The target is a bacterial VOC domain-containing protein.

Target sequence: MDITRGINHIGLTVPDIEAATEFFKKGLNGKIAYDSQTEMESPRGGEDVERYLGLEDGAKIIKKRMLVFGNGPNIEMFEFANAQQRSAESLQDIGFTHIAFYVDNFESALEQVIEAGGEPISEPHFNTRYEDTSGNQTVYIKAPWGSLIELQTVPNGYYYPEDSEAEVFIPRKR

Starting minibinder sequence: GREDRSNRYLDRFLDFLRGKASEVAAFFRDNGFDDLYDEFRRLMDKLNRGEATRAEKRRLFRLFVEYVKLRREVRERQ

Here is the predicted structure of the unmutated complex.
């Protein structure tokens, strides 16, 4: 038995959770599961919260929302007040740099993400090496707040080196 | 070569764009984006004749991106 069943969610701090939700809903079929912190409640902070979550002194959570995307992992979004915040990371920065969404209809999905406010950083291109199978396409897109999104399709799957230890998870069709 | 492979994937997108070309051109014309209309028509004509360069194909992709962004902005103004 594996110690973990897989990635449940990825955390994403955004400057405006309502604007980010609109982008994810319109562009990527995101759905709200629930809000754990709303503007109707006092902002969540203080010494215990700072210690439990590793926050700087005085940082407060003002909104927190769980988004669901088909059969894939979820995104847990935060919006903060009174926090020192850096720009979204670029691909070469150390950290979680992007989230890839698997799509079946690549061109239509790309149009939909652009309509929602995404900005592709290049024209579509191929995935690399073991992902470079017939019909594959990928492109990187900046979300409105600067986070990096990838759209990907690999309709004929992956091939693997002889010493591979696992196969890549591909979200199932609904 | 490698450039030929990159052209093939961009050409796949441009086949999709050919199916929307009349819609894109009409949008630019009808909303007063005359410079974008003229450029789009010129580059699409070159593409259809098999004469578009790689840079021109990339420009067509960017014109499609611009079309989608402007379409959103025009809709939001109404």
């Amino acid at each position: 038995m594996d110690i973990t069943r897989g990635i449940n969610h990825i955390g994403l701090t955004v400057p405006d959770i309502e604007a980010a939700t609109e982008f994810f809903k319109k562009g990527l079929n995101g759905k709200i599961a629930y809000d754990s912190q709303t503007e109707m409640e006092s902002p969540r902070g203080g010494e215990d919260v700072e210690r439990y979550l590793g926050l700087e002194d005085g940082a407060k959570i003002i909104k927190k929302r769980m988004l669901v995307f088909g059969n894939g992992p979820n995104i847990e979004m935060f919006e903060f007040a009174n926090a020192q915040q850096r720009s979204a990371e670029s691909l070469q920065d150390i950290g979680f740099t992007h989230i890839a969404f698997y799509v079946d209809n690549f061109e239509s999905a790309l149009e939909q993400v652009i309509e929602a406010g995404g900005e592709p950083i290049s024209e579509p291109h191929f995935n690399t090496r073991y992902e470079d199978t017939s019909g594959n396409q990928t492109v990187y897109i900046k979300a409105p707040w600067g986070s990096l999104i990838e759209l990907q399709t690999v309709p004929n799957g992956y091939y693997y080196p002889e010493d591979s230890e696992a196969e890549v998870f591909i979200p199932r069709k609904r | 070569g490698r450039e030929d492979r990159s052209n093939r994937y961009l050409d796949r997108f441009l086949d999709f764009l050919r199916g929307k070309a009349s819609e894109v051109a009409a949008f630019f014309r009808d909303n007063g984006f005359d410079d974008l209309y003229d450029e789009f028509r010129r580059l699409m004509d070159k593409l259809n004749r098999g004469e578009a360069t790689r840079a021109e194909k990339r420009r067509l992709f960017r014109l499609f991106v611009e079309y989608v962004k402007l379409r959103r902005e025009v809709r939001e103004r109404q």

All structures, and all gains, losses and ties in binding, are computed rather than measured.

The first variant makes the replacements S6M, F61H, V65W and R71H in the starting binder, the initial reference. Loop residue S6 grazes target F126. On helix 3, F61 lies against target L110, P120 and S122–P124, V65 meets I114 and P120, and R71 forms salt bridges with E111 and E115. Were the binder to take on these replacements, the predicted result would be a large loss of binding. The pose changes: M6 meets target E111 and I114, W65 moves to H125, F126 and Q137, H61 retains only P124, and H71 has no stable partner. Disrupting nonpolar packing and charge pairing together probably undoes the original fit.

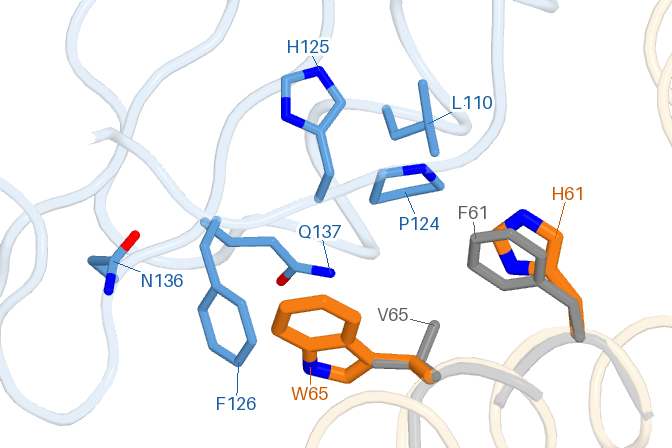
F61H and V65W near target L110, P124, H125 and F126, with the old binder overlaid on the new pose, old side chains gray, new ones orange and target residues blue. Here and below, any dashes link polar atoms that lie close in one sampled model; the text follows the consensus of the predictions, so the two can differ.

The next variant combines F16W and L47F. On helix 1, F16 rests on target E107; L47, on helix 2, makes no lasting contact. The computed verdict is improved binding, and this variant becomes the reference. W16 spans target E107 and E111, binder R12 picks up target G135, and F47 stays off the interface. The broader indole ring is the likelier cause, although it is not tested alone.

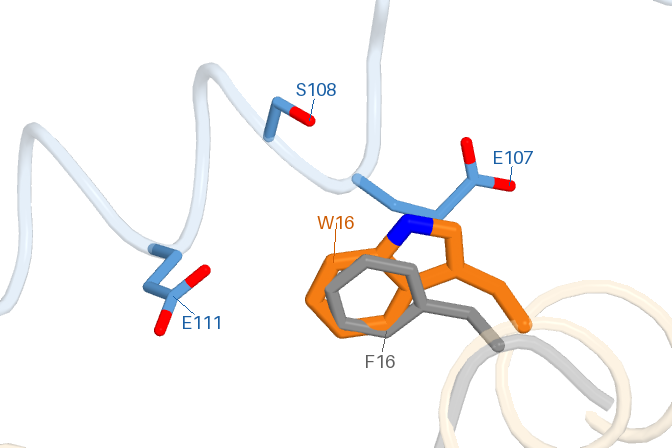
F16W beside target E107, S108 and E111.

R2K, Y9F, K69P and R72L follow. Binder R2 brushes target F126, while Y9, on helix 1, contacts H125 and F126 and hydrogen-bonds to D132 and N136. On helix 3, K69 pairs with target E119 and R72 leans on E115. The predicted call: far worse. No reliable pose emerges, so new contacts cannot be assigned. Proline lacks a backbone amide hydrogen and may break helix 3.

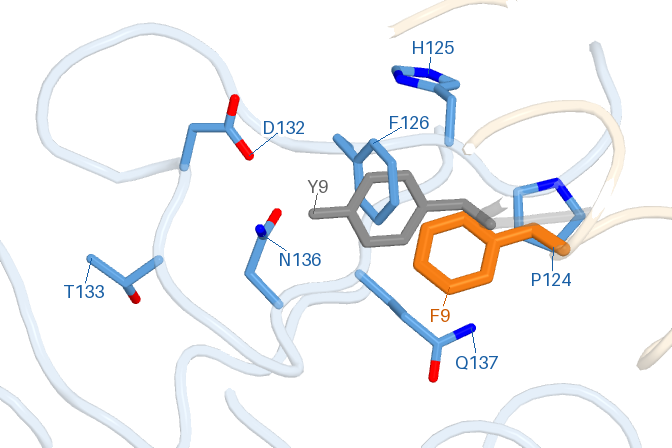
Y9F with target H125, F126, D132 and N136.

Another variant carries R2K, Y67F, R71G and R72P. Binder R2 and Y67 skim target F126 and E111, respectively; R71 bridges E111 and E115, and R72 touches E115. Grafting these onto the reference greatly loosens its modelled grip. K2, F67 and G71 hold no steady contacts, and P72 scarcely reaches target E115. Binder Y9 and R12 also lose hydrogen bonds to target D132 and Q137, and W16 leaves E111. Lost salt bridges and a helix destabilized by adjacent glycine and proline are plausible causes.

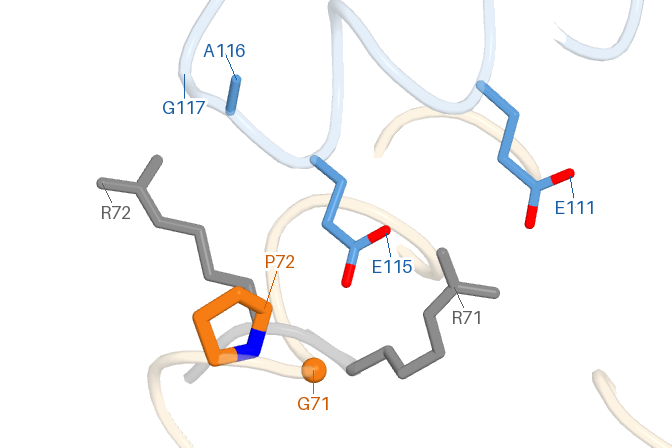
R71G and R72P near target E111 and E115.

S6A alone alters the binder's loop serine, which lightly touches target F126. Were the binder to adopt it, essentially no change in binding would be expected, so the reference stands. Alanine makes the same marginal contact, suggesting that the hydroxyl contributes little.

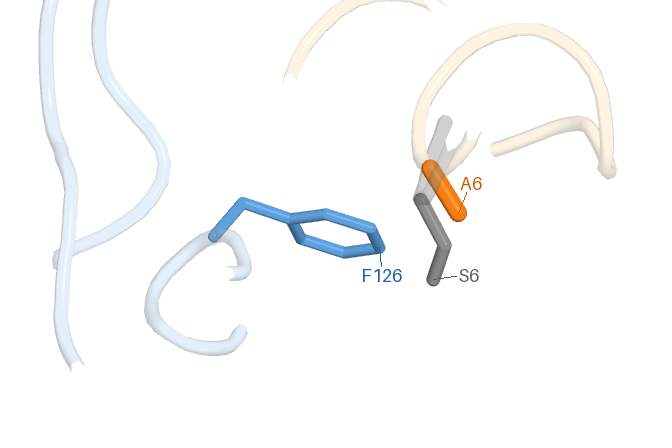
S6A beside target F126.

L10M and V68I change a helix 1 leucine resting on target E123 and a helix 3 valine against I114 and E115. The predicted verdict is reduced binding. Those contacts persist and I68 adds target E111, but binder Y9 loses its hydrogen bond to D132, and binder R62 its links to E119 and the P120 backbone. The new side chains may nudge the helices enough to disturb these polar contacts.

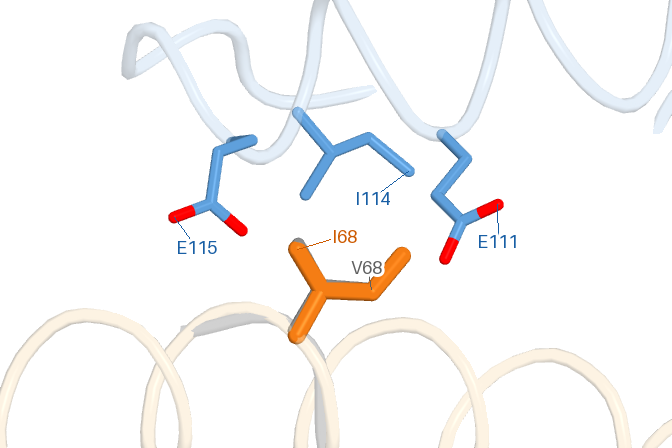
V68I with target E111, I114 and E115.

Y9I replaces the binder tyrosine that lies on target H125 and F126 and hydrogen-bonds to D132 and N136. The computed call: better, making this the reference. I9 gives up the hydrogen bonds and nestles against target P124, H125, F126 and Q137. Binder R12 trades its G135 contact and Q137 hydrogen bond for a salt bridge with target E107. A compact nonpolar side chain apparently fits this target loop better than tyrosine does.

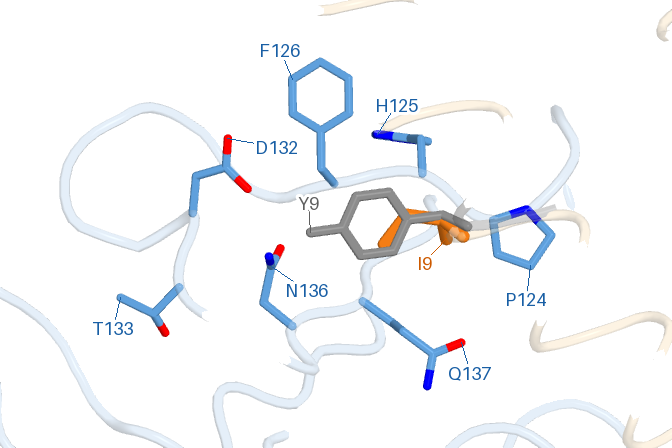
Y9I among target P124, H125, F126, D132, N136 and Q137.

The next replacements are R2D, I9V, R12S and R62E. Binder R2 now rests on target F126, I9 covers P124–F126 and Q137, R12 engages E107 and Q137, and R62 grazes P120. Grafting the set onto the reference leaves its predicted grip about the same, and it is not retained. D2 keeps target F126, V9 keeps P124–F126, S12 only brushes E107, and E62 has no stable partner. The R12 salt bridge seems dispensable.

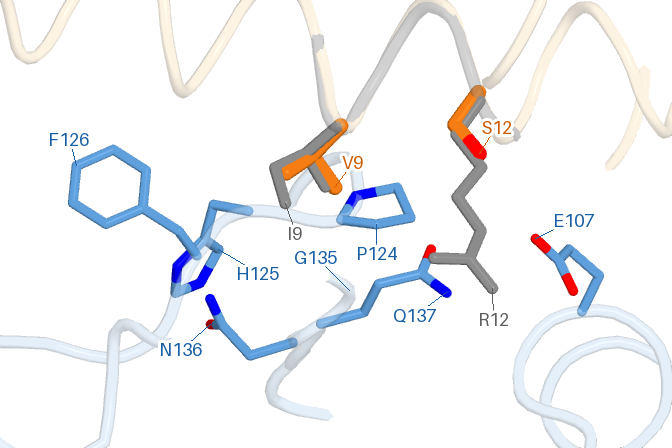
I9V and R12S near target E107, P124–F126 and Q137.

S6N returns to the binder serine at the edge of target F126. Were the binder to take it on, modelled binding would stay about level, so serine remains. N6 lies against target H125 and F126 and hydrogen-bonds to the F126 backbone. The cost of removing water from the amide may offset the added contacts.

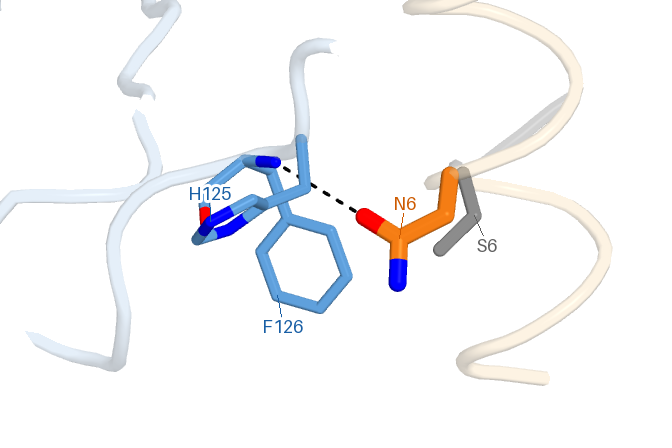
S6N beside target H125 and F126.

R72A replaces a binder arginine that touches target E115 and hydrogen-bonds to the I114 backbone. The computed verdict is essentially unchanged binding, and the reference stands. A72 hardly reaches target E115, binder V68 gains E111, and binder R12 loses its E107 salt bridge. The R72 hydrogen bond appears to add little.

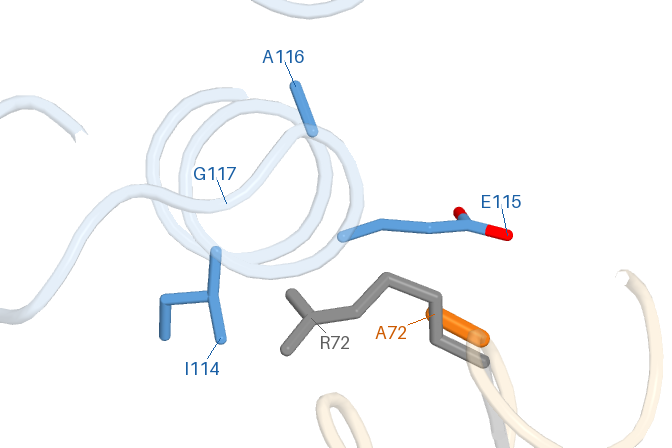
R72A near target I114 and E115.

I9K and V68L alter the binder isoleucine on target P124–F126 and Q137 and the valine on I114 and E115. The predicted call: worse. K9 loses target P124 and Q137 but hydrogen-bonds to the N136 backbone, while L68 adds E111. Binder S6 and R12 also gain contacts. Lysine may suit the loop poorly, or position 68 may be crowded, as both variants enlarging it fare worse; the effects are not separated.

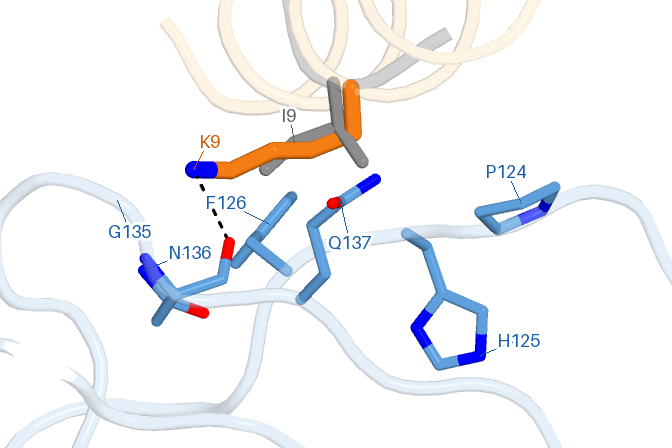
I9K with target P124–F126, N136 and Q137.

R54M and A55G affect binder helix 3 residues with no persistent target contact. Grafting them onto the reference leaves its expected grip much as it was, and neither is kept. The new residues also stay clear of the target, which probably explains the tie.

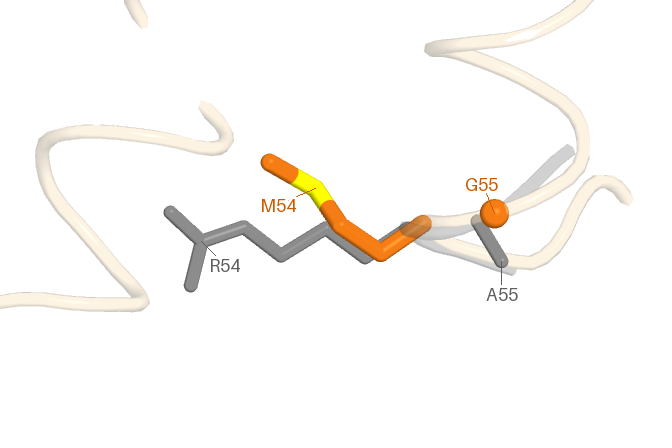
R54M and A55G, with no target residue close enough to draw.

A further variant combines R12M, F13W, F61Y and R71W. Binder R12 engages target E107 and Q137, F13 sits on E107, L110 and P124, F61 covers L110, P120 and S122–P124, and R71 pairs with E111 and E115. Were the binder to accept these, predicted binding would fall sharply. M12 disengages, and W13 adds target F106. Y61 hydrogen-bonds to the target S122 backbone but leaves L110 and P120, while W71 touches E115 without salt bridges. Poorer nonpolar packing and lost charge pairing are likely contributors.

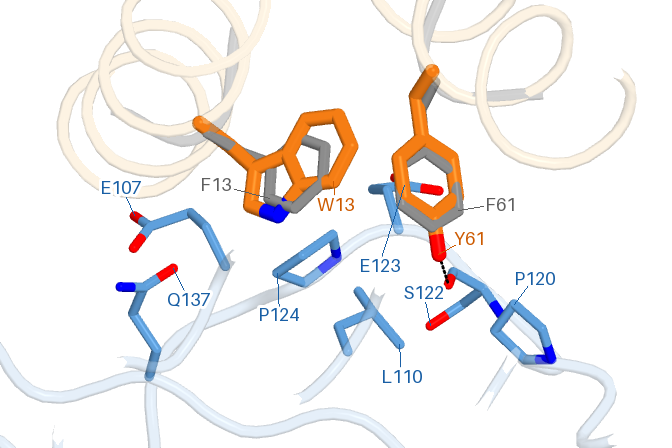
F13W and F61Y near target E107, L110, P120 and S122–P124.

R2D, Y37E, R62Q and K69Q come next. Binder R2 contacts target F126, Y37 on helix 2 has no steady partner, R62 skims P120, and K69 pairs with E119. The modelled verdict is roughly unchanged binding, and the reference is kept. D2 stays on target F126, E37 and Q62 make no lasting contact, and Q69 merely grazes I114 and E119. The K69 salt bridge thus seems to matter little.

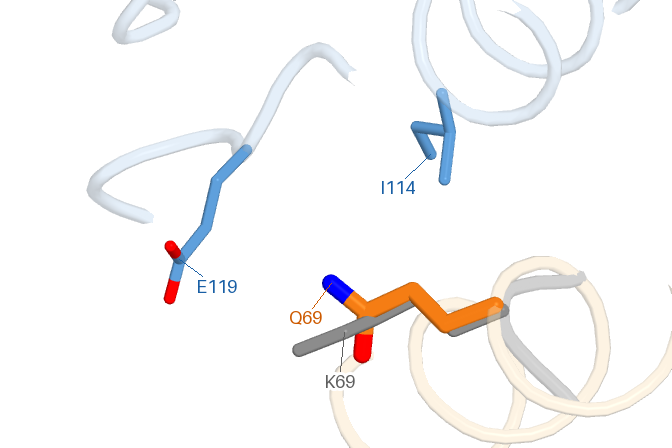
K69Q beside target I114 and E119.

Another variant joins R2D, S6N, I9P and D15N. Binder R2 rests on target F126, S6 brushes it, I9 covers P124–F126 and Q137, and D15 has no stable contact. The computed call: better, and this becomes the reference. P9 preserves the contacts of isoleucine, while D2, N6 and N15 hold none steadily. Binder R8 settles onto target F126, and R12 releases E107 and Q137. Proline is often tolerated where a helix begins and may stiffen the start of helix 1, but the contacts alone do not explain the gain, and no single replacement can be credited.

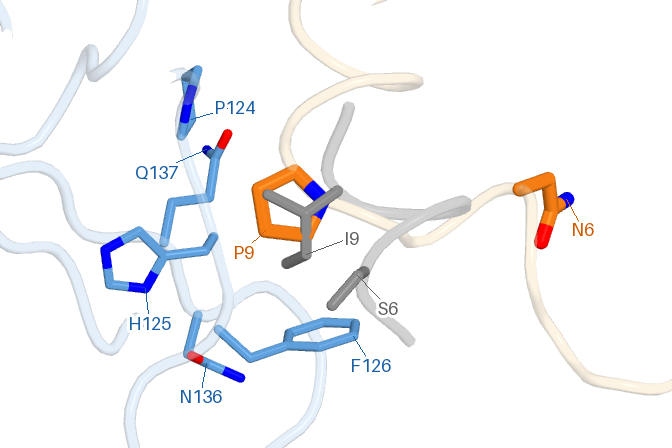
I9P and S6N near target P124–F126, N136 and Q137.

This variant is the best overall, carrying R2D, S6N, Y9P (by way of isoleucine), D15N, F16W and L47F. It has a confidently modelled interface and is predicted to bind far better than the starting design.

Final sequence: GDEDRNNRPLDRFLNWLRGKASEVAAFFRDNGFDDLYDEFRRLMDKFNRGEATRAEKRRLFRLFVEYVKLRREVRERQ

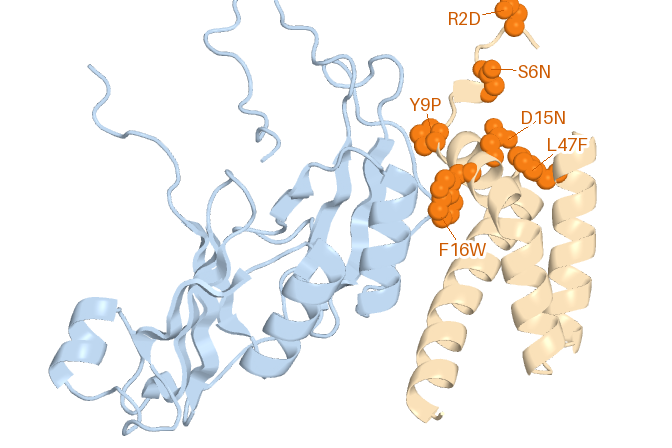
The final complex, with the target pale blue, the binder pale orange and side chains that differ from the start as orange spheres.

The predictions favor a binder that covers target L110, I114, P120 and P124 with nonpolar side chains: phenylalanines at positions 13 and 61, and compact valines at 65 and 68. Binder position 9 does best with a small or branched nonpolar residue against target P124–F126, and tryptophan at 16 appears to suit E107 and E111. Beside this patch, binder K20 and R71 supply positive charge to target E111, with R71 also reaching E115. Every variant replacing binder F61 or R71 is predicted to bind far worse, although each carries other changes. Polar contacts from binder positions 12, 69 and 72 look expendable, and an extra hydrogen bond need not help. Judging from combined replacements, the features to avoid are lysine at 9, more polar rings at 61, added bulk at 65 or 68, loss of the charge at 71, and proline or glycine within positions 69–72 of helix 3.